# An antibody Fv against UPF0102 protein HMPREF0043_01988

The target is UPF0102 protein HMPREF0043_01988 from Actinomycetaceae.

Target sequence: MSFTVPALSVDAGARELGEWGEEVAARLLTAHGYAVLARNWRCRHGELDIVASAPAASTVVGVEVKTRRKGGRVGAIEAVSPEKAARLRRLLAAWADEHDARCDRLRVDLLAITVDDAGECLVEHVEGLS

Starting Fv, numbered sequentially along each chain: VH: EVQLQQSGPELVQPGASVKISCKTSGYTITSDETHWVKQSHGKSLEWIGGIDYEEGEKSYKQSFKDKATLTVDKSSSTAYMELNSLTSEDSAVYYCATEDIFYWGQGTLVTVSA VL: DILLTQSPAILSVSPGERVSFSCRASQSVKFWLHWFQQRINGSPRLLIEYAYSLLSGIPSRFSGSGSGTDFTLTINSVESEDIADYYCQQDHTDAPTFGSGTKLEIK

Predicted complex (target, then binder):
Amino acid sequence: MSFTVPALSVDAGARELGEWGEEVAARLLTAHGYAVLARNWRCRHGELDIVASAPAASTVVGVEVKTRRKGGRVGAIEAVSPEKAARLRRLLAAWADEHDARCDRLRVDLLAITVDDAGECLVEHVEGLS
Amino acid sequence: EVQLQQSGPELVQPGASVKISCKTSGYTITSDETHWVKQSHGKSLEWIGGIDYEEGEKSYKQSFKDKATLTVDKSSSTAYMELNSLTSEDSAVYYCATEDIFYWGQGTLVTVSA
Amino acid sequence: DILLTQSPAILSVSPGERVSFSCRASQSVKFWLHWFQQRINGSPRLLIEYAYSLLSGIPSRFSGSGSGTDFTLTINSVESEDIADYYCQQDHTDAPTFGSGTKLEIK
Repeated sequence: MSFTVPALSVDAGARELGEWGEEVAARLLTAHGYAVLARNWRCRHGELDIVASAPAASTVVGVEVKTRRKGGRVGAIEAVSPEKAARLRRLLAAWADEHDARCDRLRVDLLAITVDDAGECLVEHVEGLS
Repeated sequence: EVQLQQSGPELVQPGASVKISCKTSGYTITSDETHWVKQSHGKSLEWIGGIDYEEGEKSYKQSFKDKATLTVDKSSSTAYMELNSLTSEDSAVYYCATEDIFYWGQGTLVTVSA
Repeated sequence: DILLTQSPAILSVSPGERVSFSCRASQSVKFWLHWFQQRINGSPRLLIEYAYSLLSGIPSRFSGSGSGTDFTLTINSVESEDIADYYCQQDHTDAPTFGSGTKLEIK
């Protein structure tokens, strides 16, 4: 499967890198059969980067997107702590409640994106954060 | 990993007060509230109230509004519950828990002697 | 306050049997219902959140189902380590409430 990676300026700062990473994540999920239901959803308790339905089950997934440059330690991708995973699951439940989503499972995933100076990226998809 | 460490058991006389502490270690930045739960022998768990570390906002179950006082010390990541005017009905194990009631302290036994 | 009624109070089964725990809410809590296990002398341990979502590290023999007012926790094949009290809890409202609990005994 394929998708077009959007352009990223060599000089992109943290905000632009994050926006780019989220777009890459959304395109990747779509290419893998997910249906993107929401992006940058916010409520009083926080925000979710991406909400999507998984292709193989009645599962709604909240996706945390983390993006870094290869070789740069500043902004290196950190593991999602159990506490943050629990908060993300509560946020996903709030989204599902607000949208009357019917599903058999709520799940939170991490998409970790590493991009090099040539614009090549490596994506690691960690399903089911705990 | 998050740990909630509660103060030790208390043996108190009727009419006295007790103050139970709950110290959170690990990641205090991910837990915005501490909740308190009572468990009497042979009875279910009963939510008492919760308190927000950042703003100090409190919520109480109506039946505990005059019984319990919740406070926090953000600098030490410690929440407190004071129970006043103790009676035998207050004898129980008291738990603190994180906002999503995901992590629980070990419990503090309070025994009010007759 | 939302009343959660658990039945029966005690379940007594043999190892390997399938067992189901019932929790009924006095009004709809949608999917804001969670299941806890409490072993003797232990603190409550979250098993299932949001009616059906199994936490990481919890054996797959545990499952949850239901929505609205009627909820079920199921252990597909009971093991001796499952001896415990089981509670449901709702936080659909600002005042969370717990069920009265069901004690699981192994014959």

All structures and binding outcomes here are computational predictions, and none has been measured.

## The helical face and the neighboring strand

Trial 1 changes D to Y at heavy-chain position 100, in CDR-H3, and is predicted to improve binding. The aspartate lay against target A86, whereas the tyrosine rests on target R90. Light-chain W32 also picks up R90, while light-chain S56 lets go of target S130. An aromatic ring offers a broad surface for an arginine to lie along, which may be worth more here than a negative charge that formed no salt bridge. This design becomes the running best.

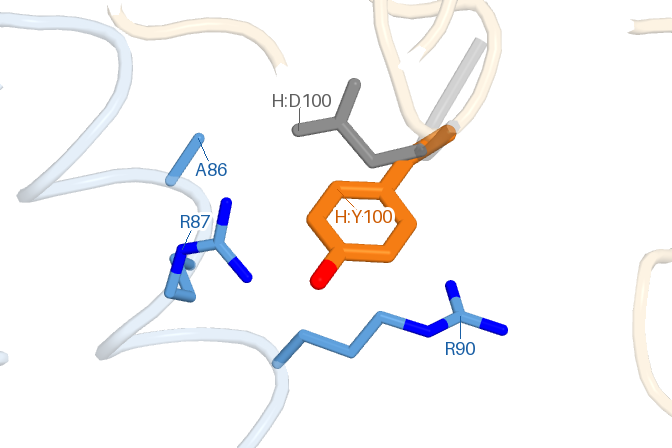
Heavy-chain D to Y at position 100, with the old side chain in gray, the new one in orange and target A86, R87 and R90 in blue. Throughout, dashed lines are the polar contacts of just the one model drawn; the description keeps to bonds found in a majority of the models.

Trial 2 makes two light-chain changes, F to Y at position 31 and L to V at position 55, and comes out far behind the running best in the prediction. F31, in CDR-L1, covered target A93, A96 and D97, while L55 only grazed target R89. The variant cannot be placed on the target with confidence, so there are no new contacts to read. A hydroxyl may be unwelcome beside the alanines, but the two changes cannot be separated. Neither is kept.

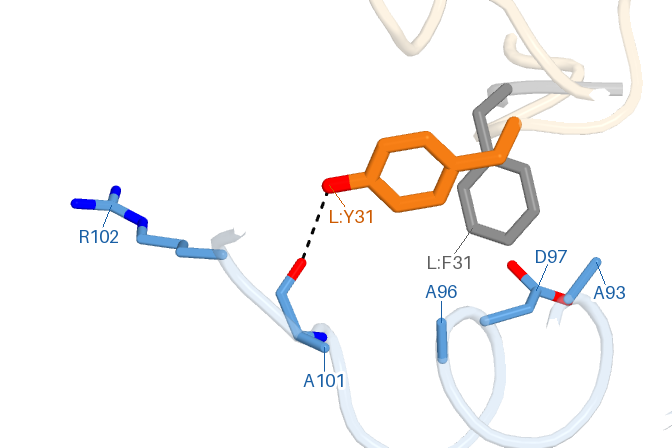
Light-chain F to Y at position 31, with target A93, A96, D97, A101 and R102.

Trial 3 combines D to F at heavy-chain position 32 with Y to S at light-chain position 52, and the modelled interface improves. Heavy-chain D32 gives up a salt bridge to target R87, and the phenylalanine finds no consistent partner in this model. Light-chain Y52 had spread across target residues C103 to L106. The serine sits against D104 and hydrogen-bonds to its backbone, and neighboring light-chain S53 now meets target R105. A small polar residue may fit this stretch of backbone better than a ring, though either change could account for the gain. Both are carried forward.

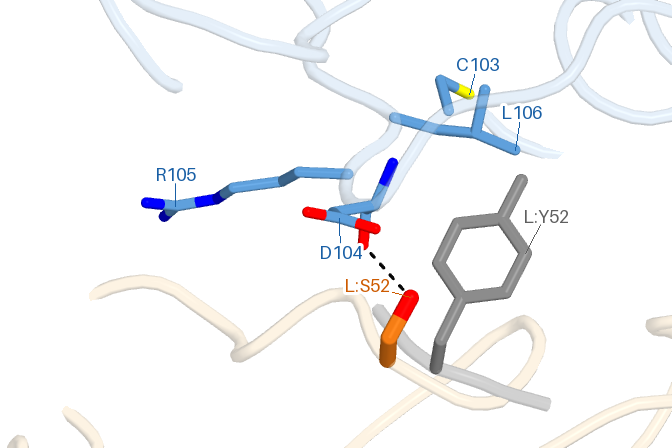
Light-chain Y to S at position 52, with target C103, D104, R105 and L106.

Trial 4 pairs Y to M at heavy-chain position 27 with F to S at light-chain position 31, and is expected to reduce affinity sharply. Two rings go at once: heavy-chain Y27 from target E83, and light-chain F31 from target A93, A96 and D97. Again no reliable binding arrangement emerges. Both replacements of F31 fare badly, which suggests that phenylalanine suits that patch, but each has a companion change that could be responsible. The running best stands.

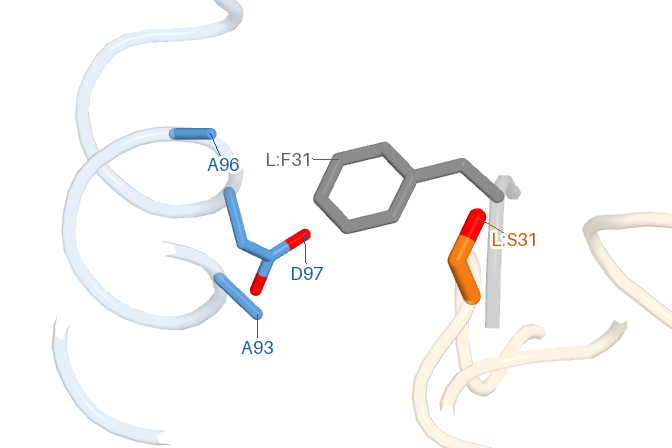
Light-chain F to S at position 31, with target A93, A96 and D97.

Trial 5 changes E to T at heavy-chain position 55 and F to L at heavy-chain position 102, and comes out about level in the prediction. Position 55 has no lasting contact with either side chain. F102 lay against target A86, while the leucine only brushes P82 and A86. On the light chain, S56 regains target S130, but E49 loses its packing against target R89 and S53 leaves target R105. These small exchanges seem to matter little overall, and the changes are set aside.

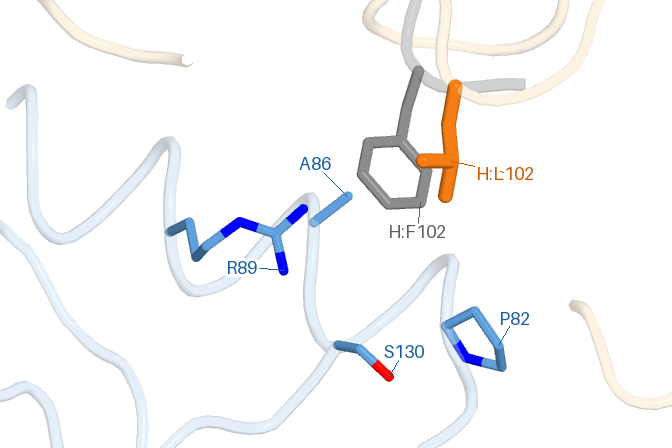
Heavy-chain F to L at position 102, with target P82, A86, R89 and S130.

## The light-chain loops and the heavy-chain edge

Trial 6 changes W to F at light-chain position 32 and S to N at light-chain position 53, and the modelled interface deteriorates badly. W32 spanned target R90, A93, A94 and D97 and donated a hydrogen bond to D97. Phenylalanine, smaller and lacking the ring NH, reaches only A93 and D97. N53 keeps the serine's hydrogen bond to the backbone of target L106 but not its contact with R105. The binder also shifts: light-chain F31 trades target D97 for L106, and light-chain K30 forms a salt bridge to target D100. The tryptophan is the likelier culprit, although this pair cannot establish that. Both changes are dropped.

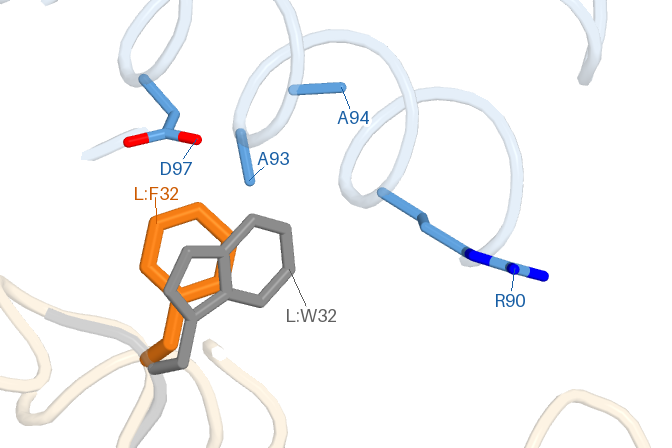
Light-chain W to F at position 32, with target R90, A93, A94 and D97.

Trial 7 makes two heavy-chain changes, T to D at position 28 and E to V at position 99, and is expected to enhance affinity. Position 28 has no stable contact before or after. E99 formed a salt bridge with target R87, whereas the valine lies against target E83. Heavy-chain Y100 now extends over R87, and light-chain S53 loses target R105. Removing a carboxylate near E83 may ease repulsion and leave R87 free for the tyrosine, but a contribution from D28 cannot be excluded. Both changes enter the running best.

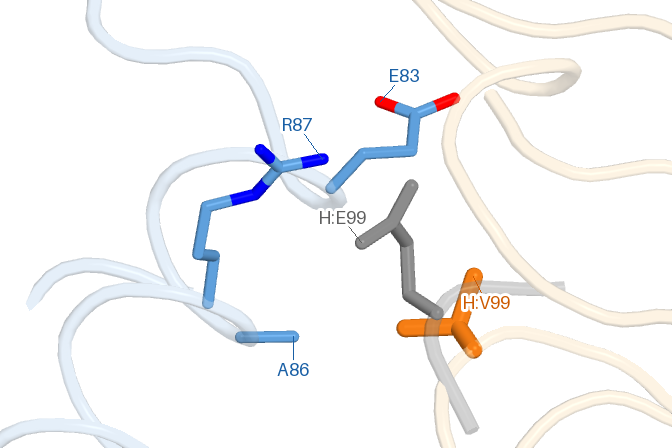
Heavy-chain E to V at position 99, with target E83, A86 and R87.

Trial 8 combines I to L at heavy-chain position 29 with Y to T at light-chain position 50, and is predicted to impair binding severely. Heavy-chain I29 had only a marginal contact with target E83, which the leucine lacks. Light-chain Y50 reached both target A93 and L106, linking helix and strand, while the threonine scarcely reaches A93. Heavy-chain Y27 gains contact with E83, but light-chain K30, W32 and E49 lose packing against target D97, R90 and R89, respectively. The tyrosine's bulk plausibly seats the surrounding light-chain residues, though its effect is not isolated. Neither change is retained.

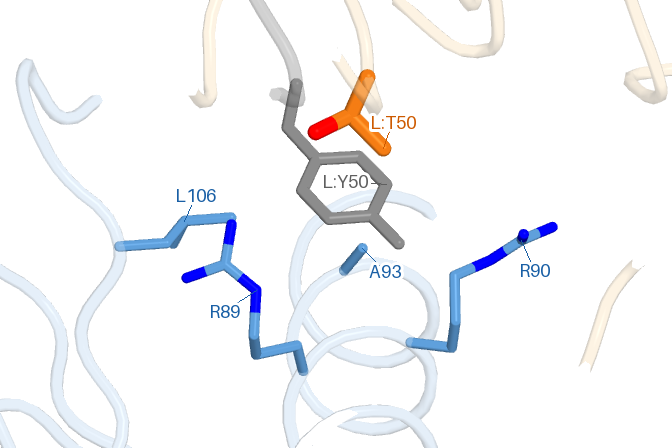
Light-chain Y to T at position 50, with target R89, R90, A93 and L106.

Trial 9 changes only K to N at light-chain position 30, and comes out far behind in the prediction. The lysine lay along target D97 and formed a salt bridge with it. Asparagine still hydrogen-bonds to D97, and heavy-chain Y27 again picks up target E83, but this does not compensate. D97 appears to want a long, positively charged partner here, so K30 stays.

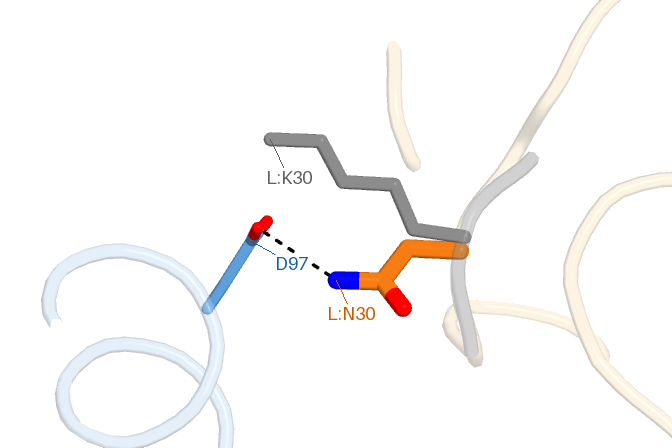
Light-chain K to N at position 30, with target D97.

Trial 10 changes S to N at light-chain position 53 and L to I at light-chain position 55, both in CDR-L2, and the modelled interface improves. The asparagine preserves the hydrogen bond to the backbone of target L106 and adds packing against that residue. Isoleucine, like leucine, only skims target R89. The extra contact with L106 is the visible difference, though the isoleucine could help indirectly. The result also makes N53 a less likely cause of the loss in trial 6. Both changes are carried forward.

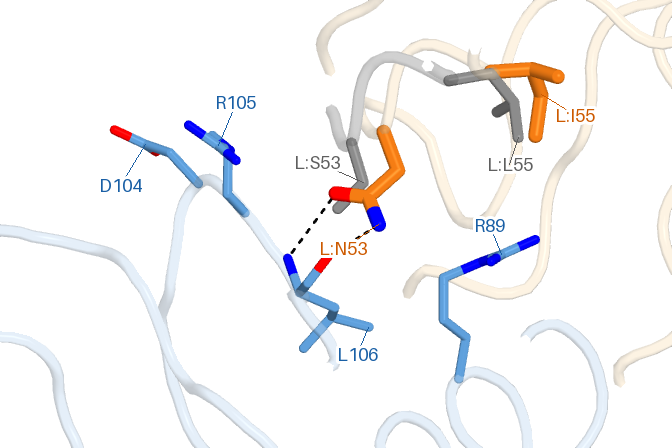
Light-chain S to N at position 53 and L to I at position 55, with target R89, D104, R105 and L106.

## CDR-L1 and CDR-L3 around target R90 and D97

Trial 11 changes W to F at light-chain position 32 on its own, and is expected to reduce affinity greatly. The phenylalanine still touches target R90, A93 and D97, but misses A94 and cannot hydrogen-bond to D97. Light-chain F31 loses D97 too, while light-chain Y50 gains target R89. Farther away, heavy-chain Y27 exchanges its contact with target S81 and its backbone hydrogen bond to target E83 for packing on E83. This substitution alone is enough for a large loss, probably because both the indole's size and its NH matter. W32 remains.

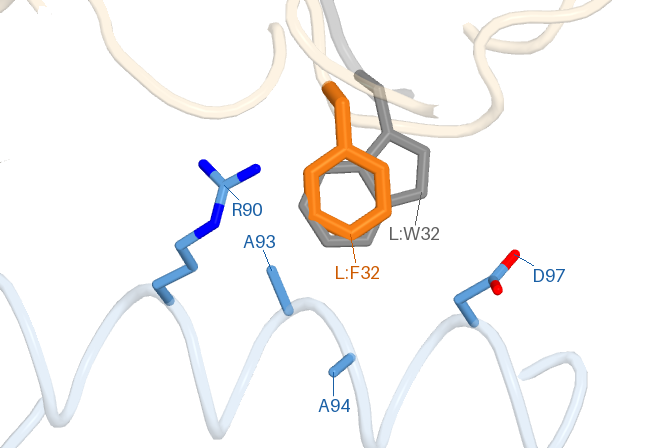
Light-chain W to F at position 32, with target R90, A93, A94 and D97.

Trial 12 pairs S to G at heavy-chain position 31 with W to F at light-chain position 32, and the modelled interface deteriorates markedly. Glycine gives up the serine's hydrogen bond to target R87, and the phenylalanine holds only target A93 and D97. On the heavy chain, T30 gains a backbone hydrogen bond to R87, V99 replaces V2 against target E83, and Y27 rearranges as in trial 11. Losing the tryptophan could explain the outcome by itself, so little can be said about the glycine. The running best is unchanged.

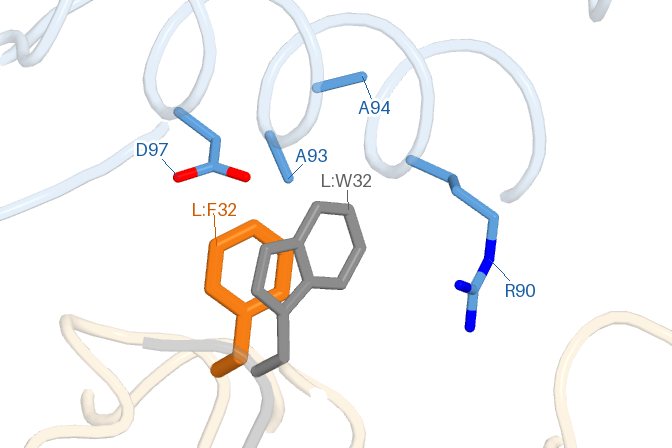
Light-chain W to F at position 32, beside target R90, A93, A94 and D97.

Trial 13 changes W to F at light-chain position 32 and H to R at light-chain position 92, and is predicted to impair binding heavily. H92, in CDR-L3, was barely within reach of target D97, and the arginine forms a salt bridge with it. Light-chain K30 adds another to target D100. However, the phenylalanine again lacks the contact with target A94 and the hydrogen bond to D97, light-chain F31 loses target A93 while gaining C103, and heavy-chain Y27 rearranges as before. Extra charge pairs apparently cannot replace the tryptophan's fit, and both changes are discarded.

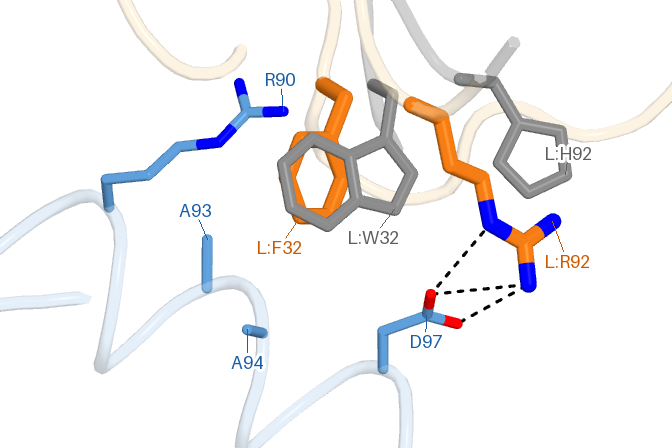
Light-chain W to F at position 32 and H to R at position 92, with target R90, A93, A94 and D97.

Trial 14 changes H to R at light-chain position 92 alone, and predicted binding is essentially unchanged. With light-chain W32 present, the arginine only grazes target D97, as the histidine did. Light-chain K30 gains a hydrogen bond to the D97 backbone and a salt bridge to target D100, and light-chain D94 pairs with target R44. The contacts do not explain why these additions bring no benefit. H92 is kept.

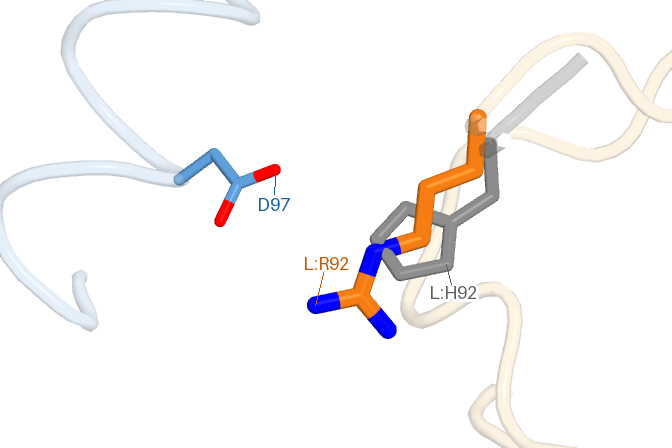
Light-chain H to R at position 92, with target D97.

Trial 15 changes D to E at light-chain position 91, and comes out behind in the prediction. Both acids form a salt bridge with target R90, but with glutamate present, light-chain W32 no longer lies against that arginine. On the heavy chain, Y27 loses target S81 and its backbone hydrogen bond to target E83, while Y27, V99 and Y103 make new contacts with E83. The longer side chain may hold R90 in a position less suited to the tryptophan. D91 stays.

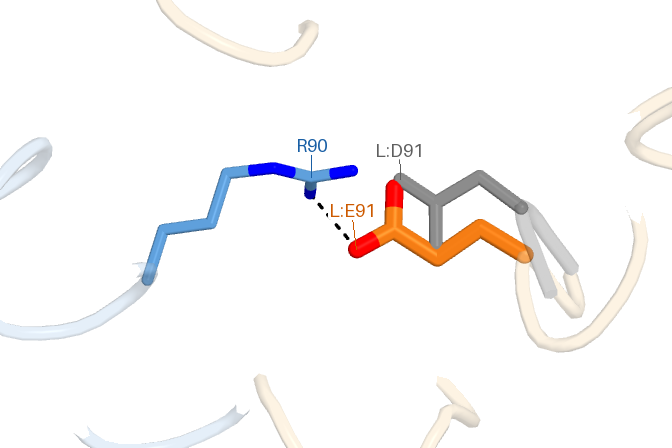
Light-chain D to E at position 91, with target R90.

## The whole interface

The overall best is the design from trial 10, which comes out far ahead of the start in the prediction and has a confidently modelled interface. It carries heavy-chain D28, F32, V99 and Y100, and light-chain S52, N53 and I55.

Final Fv: VH: EVQLQQSGPELVQPGASVKISCKTSGYDITSFETHWVKQSHGKSLEWIGGIDYEEGEKSYKQSFKDKATLTVDKSSSTAYMELNSLTSEDSAVYYCATVYIFYWGQGTLVTVSA VL: DILLTQSPAILSVSPGERVSFSCRASQSVKFWLHWFQQRINGSPRLLIEYASNLISGIPSRFSGSGSGTDFTLTINSVESEDIADYYCQQDHTDAPTFGSGTKLEIK

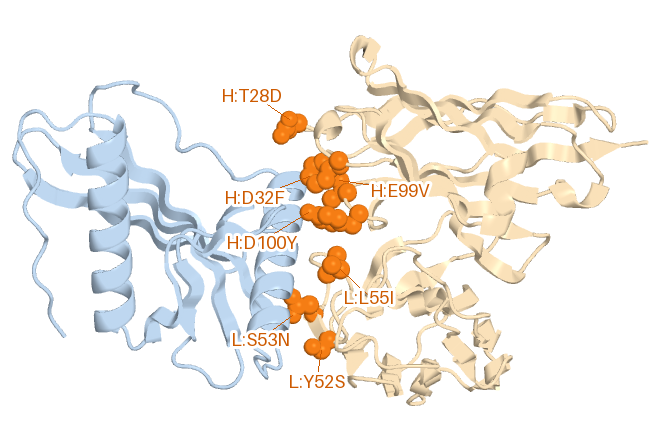
The final complex, with the target in pale blue, the binder in pale orange and the side chains that differ from the start as orange spheres.

The predictions favor a binder that covers the target's helical face with aromatic rings and pairs charges at selected spots. Single changes support tryptophan at light-chain 32, across target R90, A93, A94 and D97; lysine at light-chain 30, opposite D97; the shorter acid, aspartate, at light-chain 91, opposite R90; and tyrosine at heavy-chain 100, over R87 and R90.

Paired changes give weaker support for keeping the rings of light-chain F31 and Y50 and heavy-chain Y27. They also favor small polar residues at light-chain 52 and 53, bonded to the backbone of target D104 and L106, and nonpolar residues in place of acids at heavy-chain 32 and 99. In the final model, heavy-chain F32 rests on target E83 and R87, and light-chain E49 keeps its salt bridge to target R89.

The predictions argue against shrinking the light-chain aromatics, neutralizing K30 or lengthening D91. Nor do they reward salt bridges as such: improving trials give up two to target R87, and new ones at the rim do not make up for losing light-chain W32.